# Editing a nanobody against a bacterial plasmid stabilization protein

The nanobody covered an N-terminal strand and two helical stretches of its target, a bacterial plasmid stabilization protein. This surface offered a hydrophobic patch bordered by lysine, arginine and glutamate side chains.

Target sequence: MPKLIPSKKFLEDIEKVRSNVVLRKNIAKTLNQLETNPLHPGLHLERIVNDPTAWSVRIDRRYRLSFDPCKLLPAGNPDWSDTIFLLRVLDHDDLYKNPR

Starting nanobody: ELQLVESGGGLVQAGGSLTVSCAASGFTGSNYISHWSRQAPGKERELVATIRSDGDTVYADTVKGRFTISRDNAKNTLYLQMNSLKPEDTAMYYCARYTWSGGVSVYWGQGTQVTVSG

Predicted structure:
Amino acid sequence: MPKLIPSKKFLEDIEKVRSNVVLRKNIAKTLNQLETNPLHPGLHLERIVNDPTAWSVRIDRRYRLSFDPCKLLPAGNPDWSDTIFLLRVLDHDDLYKNPR
Amino acid sequence: ELQLVESGGGLVQAGGSLTVSCAASGFTGSNYISHWSRQAPGKERELVATIRSDGDTVYADTVKGRFTISRDNAKNTLYLQMNSLKPEDTAMYYCARYTWSGGVSVYWGQGTQVTVSG
């Protein structure tokens, strides 16, 4: 199970949506799923090709969450038992422009 | 009412040490991640140190080996021990808590000023 550590920008993104109750619940659900199983199909895990190491998961139709795995296995895929550095929570288009 | 109150800031000479504290009140449960951030004049807020509920810690590269985050659960108080202080450590220091067990929430304190001279 990965350990989630927030970045400064992640916390700022969360603060910007503090009044959106539905989105806050969806983010929490996404973080719980990420902690339990990063490969859960509902997360829609994918690599962010324009970033050296970042990945994205789906929060809902509009919003995405990006993160950086702290450790890679020899085959190049993340060590999901290690720390995940949470990067951004943004609208889909914004996230892929600003993944960190 | 949920509150985080920082204290212990002040003026200190370069090379010196200082501990800042963050007293929490009104919080229930033990499923928080706590952190210290800092903001110098004209700069963006910087995450300094994080402590998870299981005790794991993470530090910014700029403070590794000099700063130590800790907590006293009995007093509901978070600490940041700062050693080998440099003028560039001068900032307003903020504590915060966040959790995602029922919905994502972040709470911030008002800050305590640390000024490093010399």

All structures and outcomes here were computed, and none was confirmed by experiment. Numbering runs sequentially along each chain, with no antibody scheme. Target residues are marked as such, and "the parent" means the best design so far.

## D56E, G103M and V104W

Combining D56E, G103M and V104W gave a variant far superior to the start by the score. In CDR2, the longer E56 kept the salt bridge to target K3 and added a hydrogen bond to target T83. In CDR3, G103 had only grazed the helix, whereas M103 lay against target R24 and K25.

W104 traded valine's contacts with target I27 and A28 for target P6, F10, L11 and L31, keeping the backbone hydrogen bonds to target R24. This comparison could not divide the credit, and all three edits went forward.

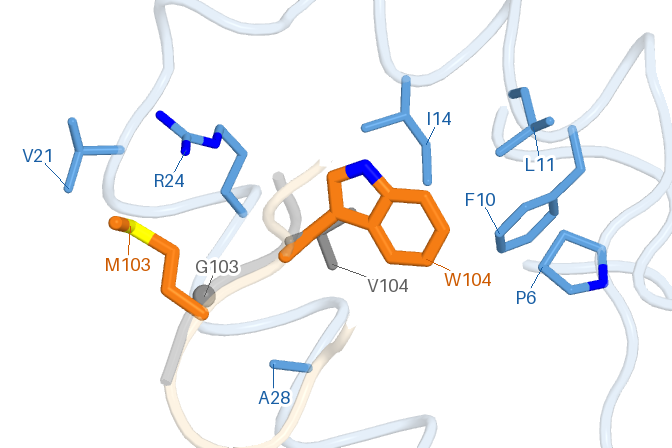
V104W and G103M near target F10, L11 and R24, with old side chains gray, new ones orange and target residues blue. Only one of the repeated predictions is pictured each time, with dashes for its possible hydrogen bonds; the text goes by what most predictions agree on, which may be fewer bonds.

## T50V and G102S

With T50V and G102S, the nanobody was expected to be a much weaker binder. T50 in CDR2 had rested against target I5, and G102 in CDR3 had skimmed target K25 and A28. Valine removed a hydroxyl and serine added one, but no reliable complex emerged to show which mattered.

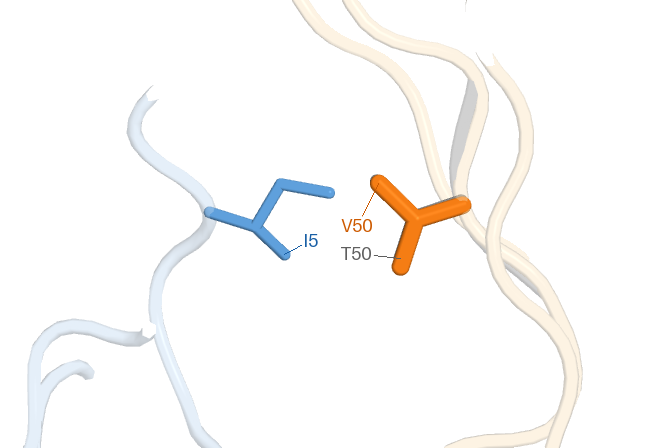
T50V beside target I5, overlaid on the parent's pose.

## E56D and W104V

Reverting two positions with E56D and W104V left the score about level, and the parent stayed. D56 kept the salt bridge to target K3 but lost the bond to target T83, while V104 returned to target I27 and A28. This variant was simply the start plus G103M, so methionine apparently supplied most of the earlier gain, perhaps by covering the aliphatic stems of target R24 and K25.

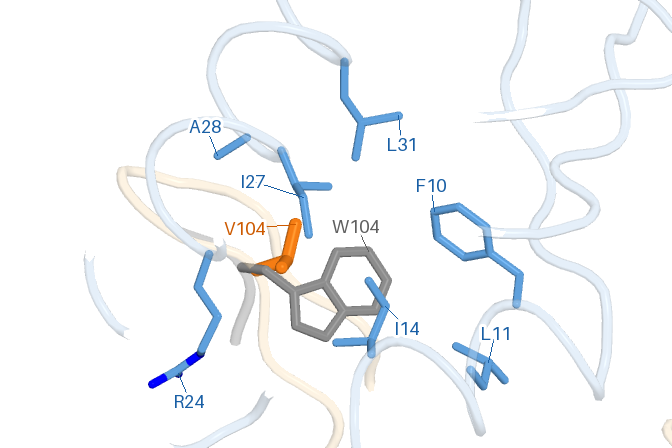
W104V among target I14, R24, I27 and A28.

## W100Y and S101R

The CDR3 pair W100Y and S101R was far inferior by the score. W100 had touched target L4, A28 and L31 and hydrogen-bonded to target E35, while S101 made a backbone hydrogen bond with target N32. Tyrosine may have replaced the indole poorly, or arginine may have crowded the loop; the variant could not be placed with confidence.

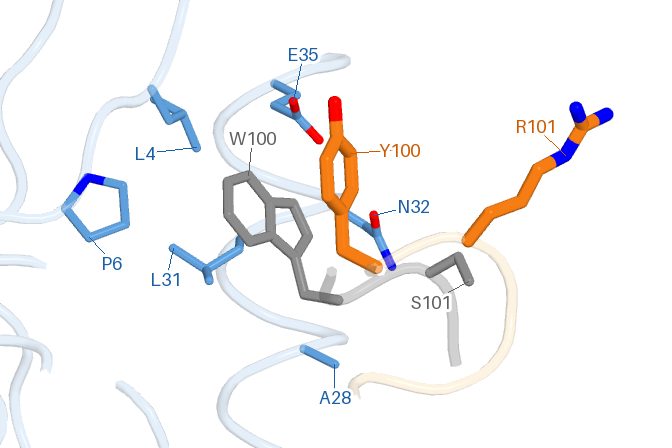
W100Y and S101R near target L31, N32 and E35, superimposed on the parent's pose.

## D54K and W104S

Much weaker binding was predicted for D54K with W104S. The CDR2 edit put a positive charge near target K3, and serine withdrew a large hydrophobic group from target F10, L11 and I14. Since valine had served at 104, lost hydrophobicity seemed likelier than a need for tryptophan, although the pose was uncertain and charge repulsion could also have contributed.

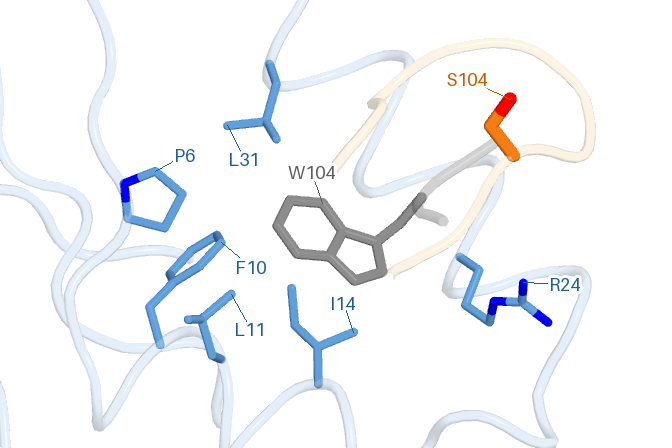
W104S facing target F10, L11 and I14, set on the parent's pose.

## V58L and S105G

V58L plus S105G proved greatly inferior by the score. V58 in CDR2 had nestled against target I5 and F85, while S105 had only brushed target R24. Leucine might have fitted badly, or glycine loosened CDR3, but there was no dependable pose to check.

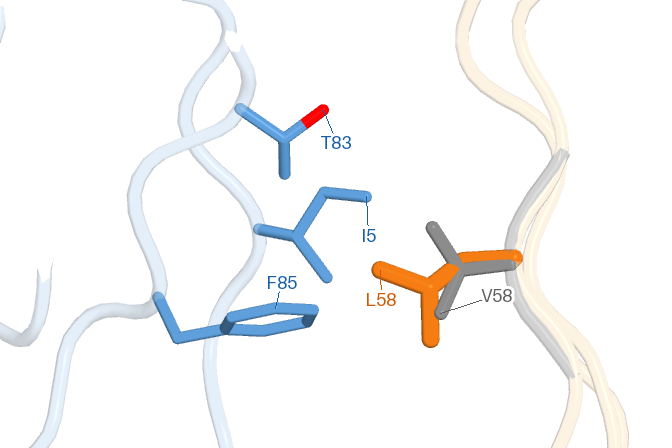
V58L near target I5, T83 and F85, overlaid on the parent's pose.

## W100K and V106W

The variant carrying W100K and V106W was expected to bind far more weakly. It adopted a different pose, in which K100 formed a salt bridge with target E35 but lost tryptophan's hydrophobic contacts. W106 reached target I14, I27, A28 and L31, whereas valine had merely skirted target E15. These new contacts apparently did not compensate for the old arrangement.

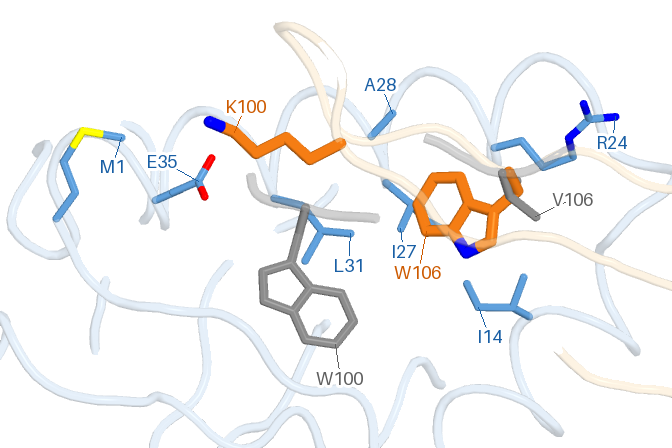
W100K and V106W near target I14, L31 and E35, with the parent laid onto the new pose.

## T50A and E56Q

By the score, T50A with E56Q was far inferior. Alanine shortened a side chain that had met target I5, and glutamine removed the charge paired with target K3. Either could have loosened CDR2's hold on the strand, though the modelled placement was too doubtful to tell.

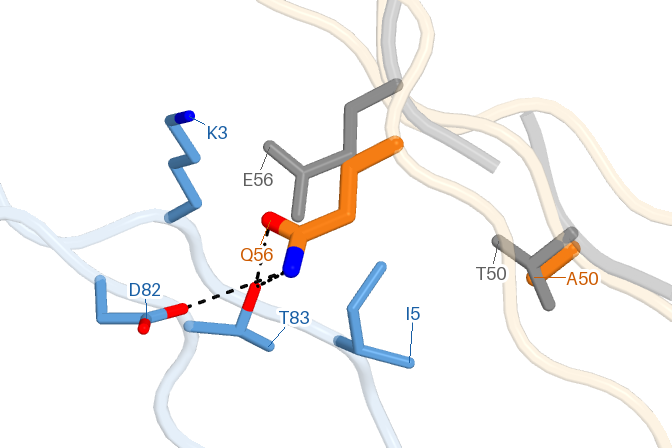
E56Q and T50A with target K3, I5, D82 and T83.

## R52K and S105G

R52K and S105G together made for a much weaker predicted binder. R52 in CDR2 had lain across target K3 and I5 and hydrogen-bonded to the backbone of target L4. Lysine kept the charge without the flat guanidinium group. No trustworthy pose resulted, and S105G, shared with an earlier losing variant, was also a suspect.

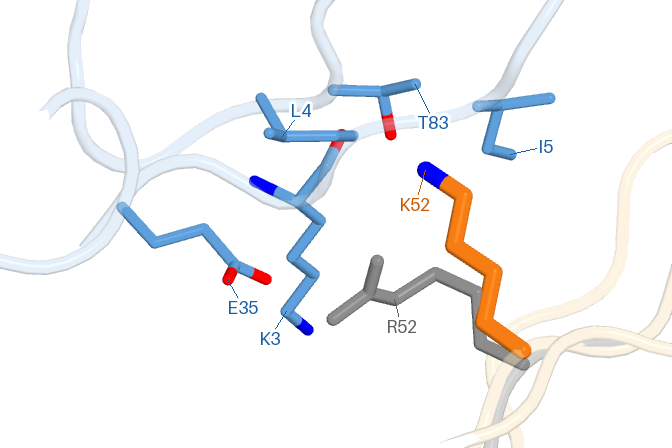
R52K beside target K3, L4 and I5, set on the parent's pose.

## H35W and G102H

Introducing H35W and G102H left the design far inferior by the score. H35 in CDR1 had made only glancing contact with target L11, as had G102 with target K25 and A28. Both edits added bulk, so crowding was plausible, but the complex was too uncertain to confirm it.

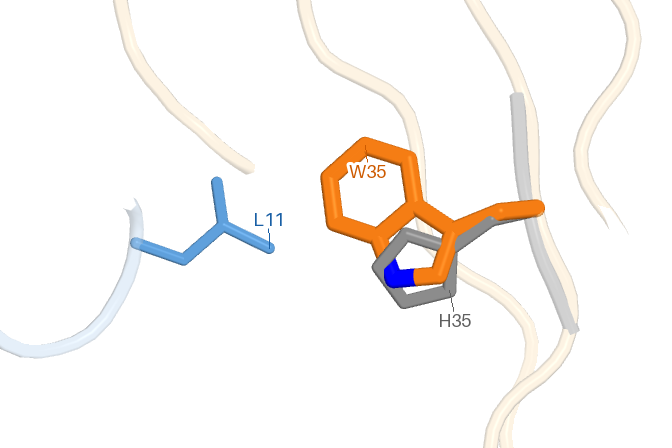
H35W beside target L11, superimposed on the parent's pose.

## R52E and M103Y

A much weaker binder was also expected from R52E with M103Y. Glutamate could not donate arginine's hydrogen bond to target L4, and a rigid ring replaced the flexible methionine against target R24 and K25. Without a credible pose, the cause remained open.

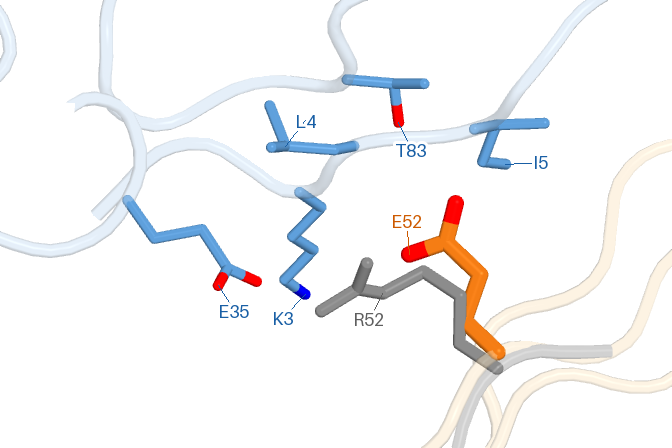
R52E near target K3, L4 and E35, overlaid on the parent's pose.

## D54Q and W100M

D54Q and W100M produced a greatly inferior variant by the score. Glutamine neutralized a marginal neighbour of target K3. Methionine stayed hydrophobic but lacked the broad ring and the NH that had bonded to target E35. That looked like the larger loss, though the edits were not separated and the placement was unreliable.

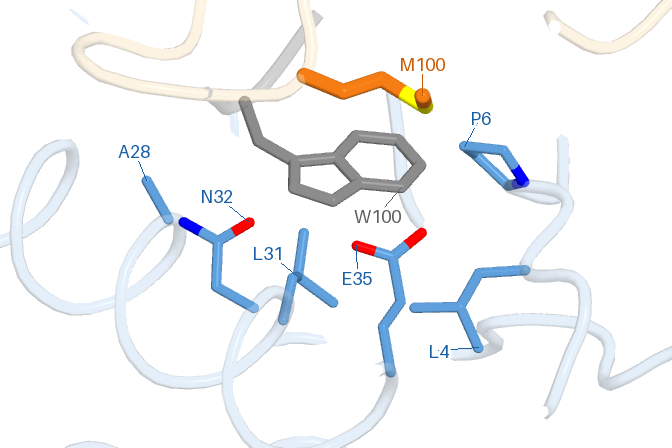
W100M near target A28, L31 and E35, set on the parent's pose.

## Y98L and W104V

Y98L with W104V was superior by the score and became the parent. In CDR3, Y98 had leaned on target P6, whereas L98 also reached target F10 and L11, which W104 had covered. V104 sat against target I14, R24 and I27 with its backbone hydrogen bonds intact.

CDR1 joined in, with N31 bonding to target N32, I33 meeting target P6 and H35 meeting target L11, although V58 left target F85 and W100 left target L4. Two smaller aliphatic residues may have shared the patch better than two aromatics. The earlier level result with W104V pointed toward leucine, but Y98L was never tried alone.

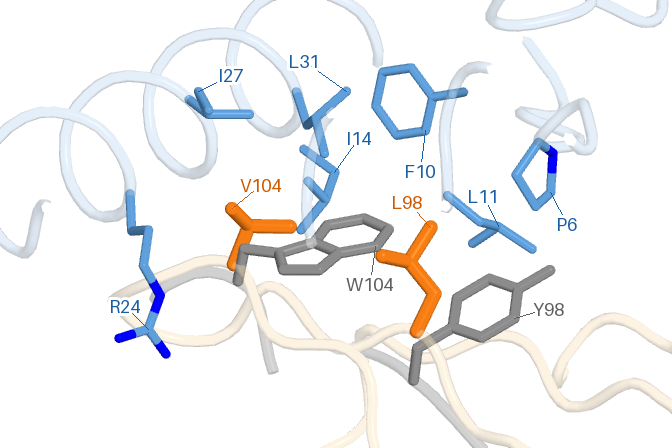
W104V and Y98L against target P6, F10, L11 and I14.

## T50P, L98N and S105T

Against this new parent, T50P, L98N and S105T were together expected to weaken binding. P50 gained closer contact with target I5 and P6, and T105 kept serine's hydrogen bond to target R24. N98, however, gave up leucine's packing and only grazed target L11 and I14. A polar amide probably suited this hydrophobic spot poorly, though the other edits may have contributed.

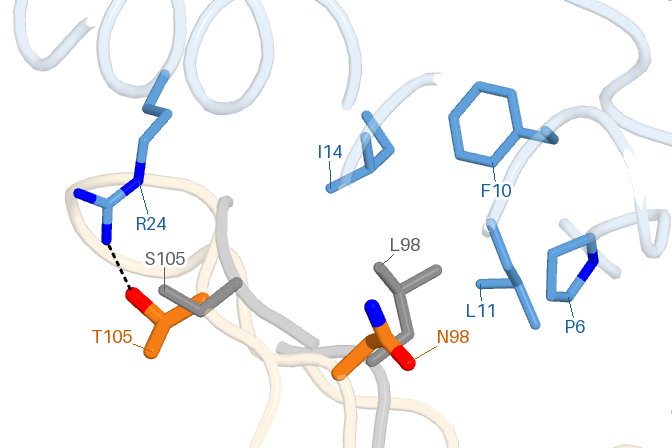
L98N and S105T with target F10, L11 and R24.

## W100N and G102D

The pairing of W100N and G102D was far inferior by the score. Asparagine was presumably too small to span target A28, L31 and E35 as tryptophan had, while aspartate added charge near target K25. The prediction settled on no convincing arrangement.

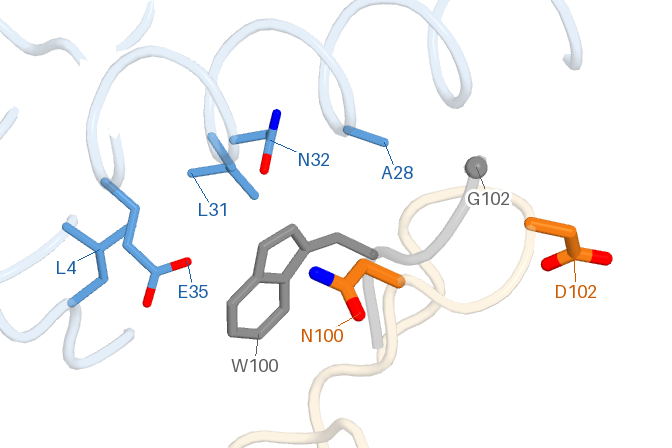
W100N and G102D near target A28, L31, N32 and E35.

## I33V, R52N and G102R

I33V, R52N and G102R were roughly equivalent to the parent by the score and were not kept. V33 still met target P6. N52 retained target I5 but lost target K3 and the bond to target L4, and R102 brought a like charge near target K25. Regained contacts, V58 with target F85 and W100 with target L4, may have compensated. Neither R52 nor G102 was therefore indispensable in this background.

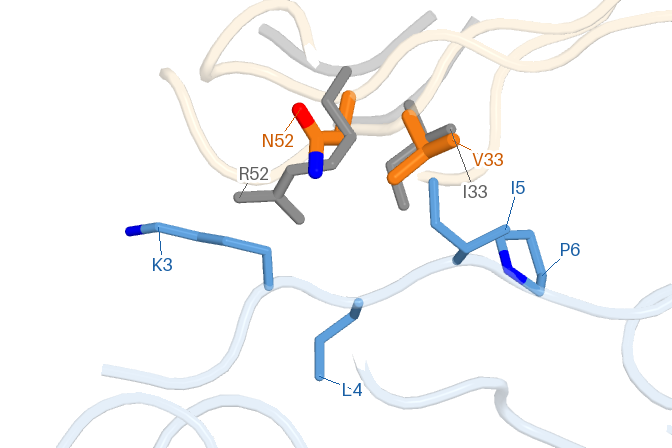
R52N and I33V along target K3, L4, I5 and P6.

## The best design and what the predictions favored

The best design carried D56E, Y98L and G103M, with valine back at 104. It was far superior to the start by the score, and its interface was confidently predicted.

Final nanobody: ELQLVESGGGLVQAGGSLTVSCAASGFTGSNYISHWSRQAPGKERELVATIRSDGETVYADTVKGRFTISRDNAKNTLYLQMNSLKPEDTAMYYCARLTWSGMVSVYWGQGTQVTVSG

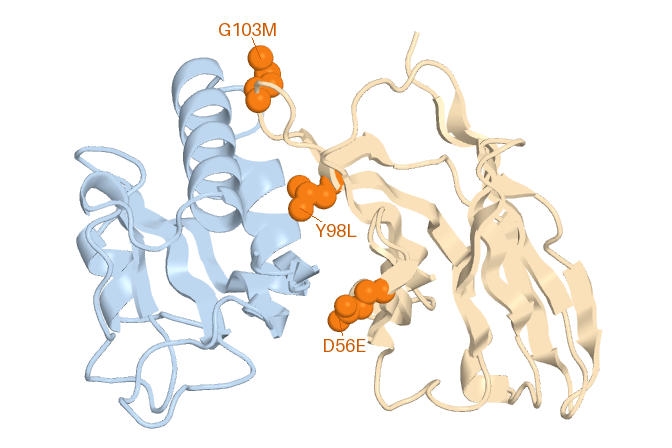
The final complex, with the target pale blue, the binder pale orange and side chains that differ from the start as orange spheres.

The predictions favored a hydrophobic CDR3: leucine at 98 against target P6, F10 and L11, methionine at 103 along target R24 and K25, and a nonpolar residue at 104, where valine sufficed and the backbone bonded to target R24. Tryptophan at 100 combined packing with hydrogen bonds to target N32 and E35. Every variant replacing it fared far worse, although each carried a second edit.

Along the strand, the favored designs kept an acidic residue at 56 for target K3 and valine at 58 against target I5, while 52 and 102 allowed some variation. On the evidence of combined edits, the predictions argued against small polar residues at 98 or 104, glycine at 105, and above all giving up W100.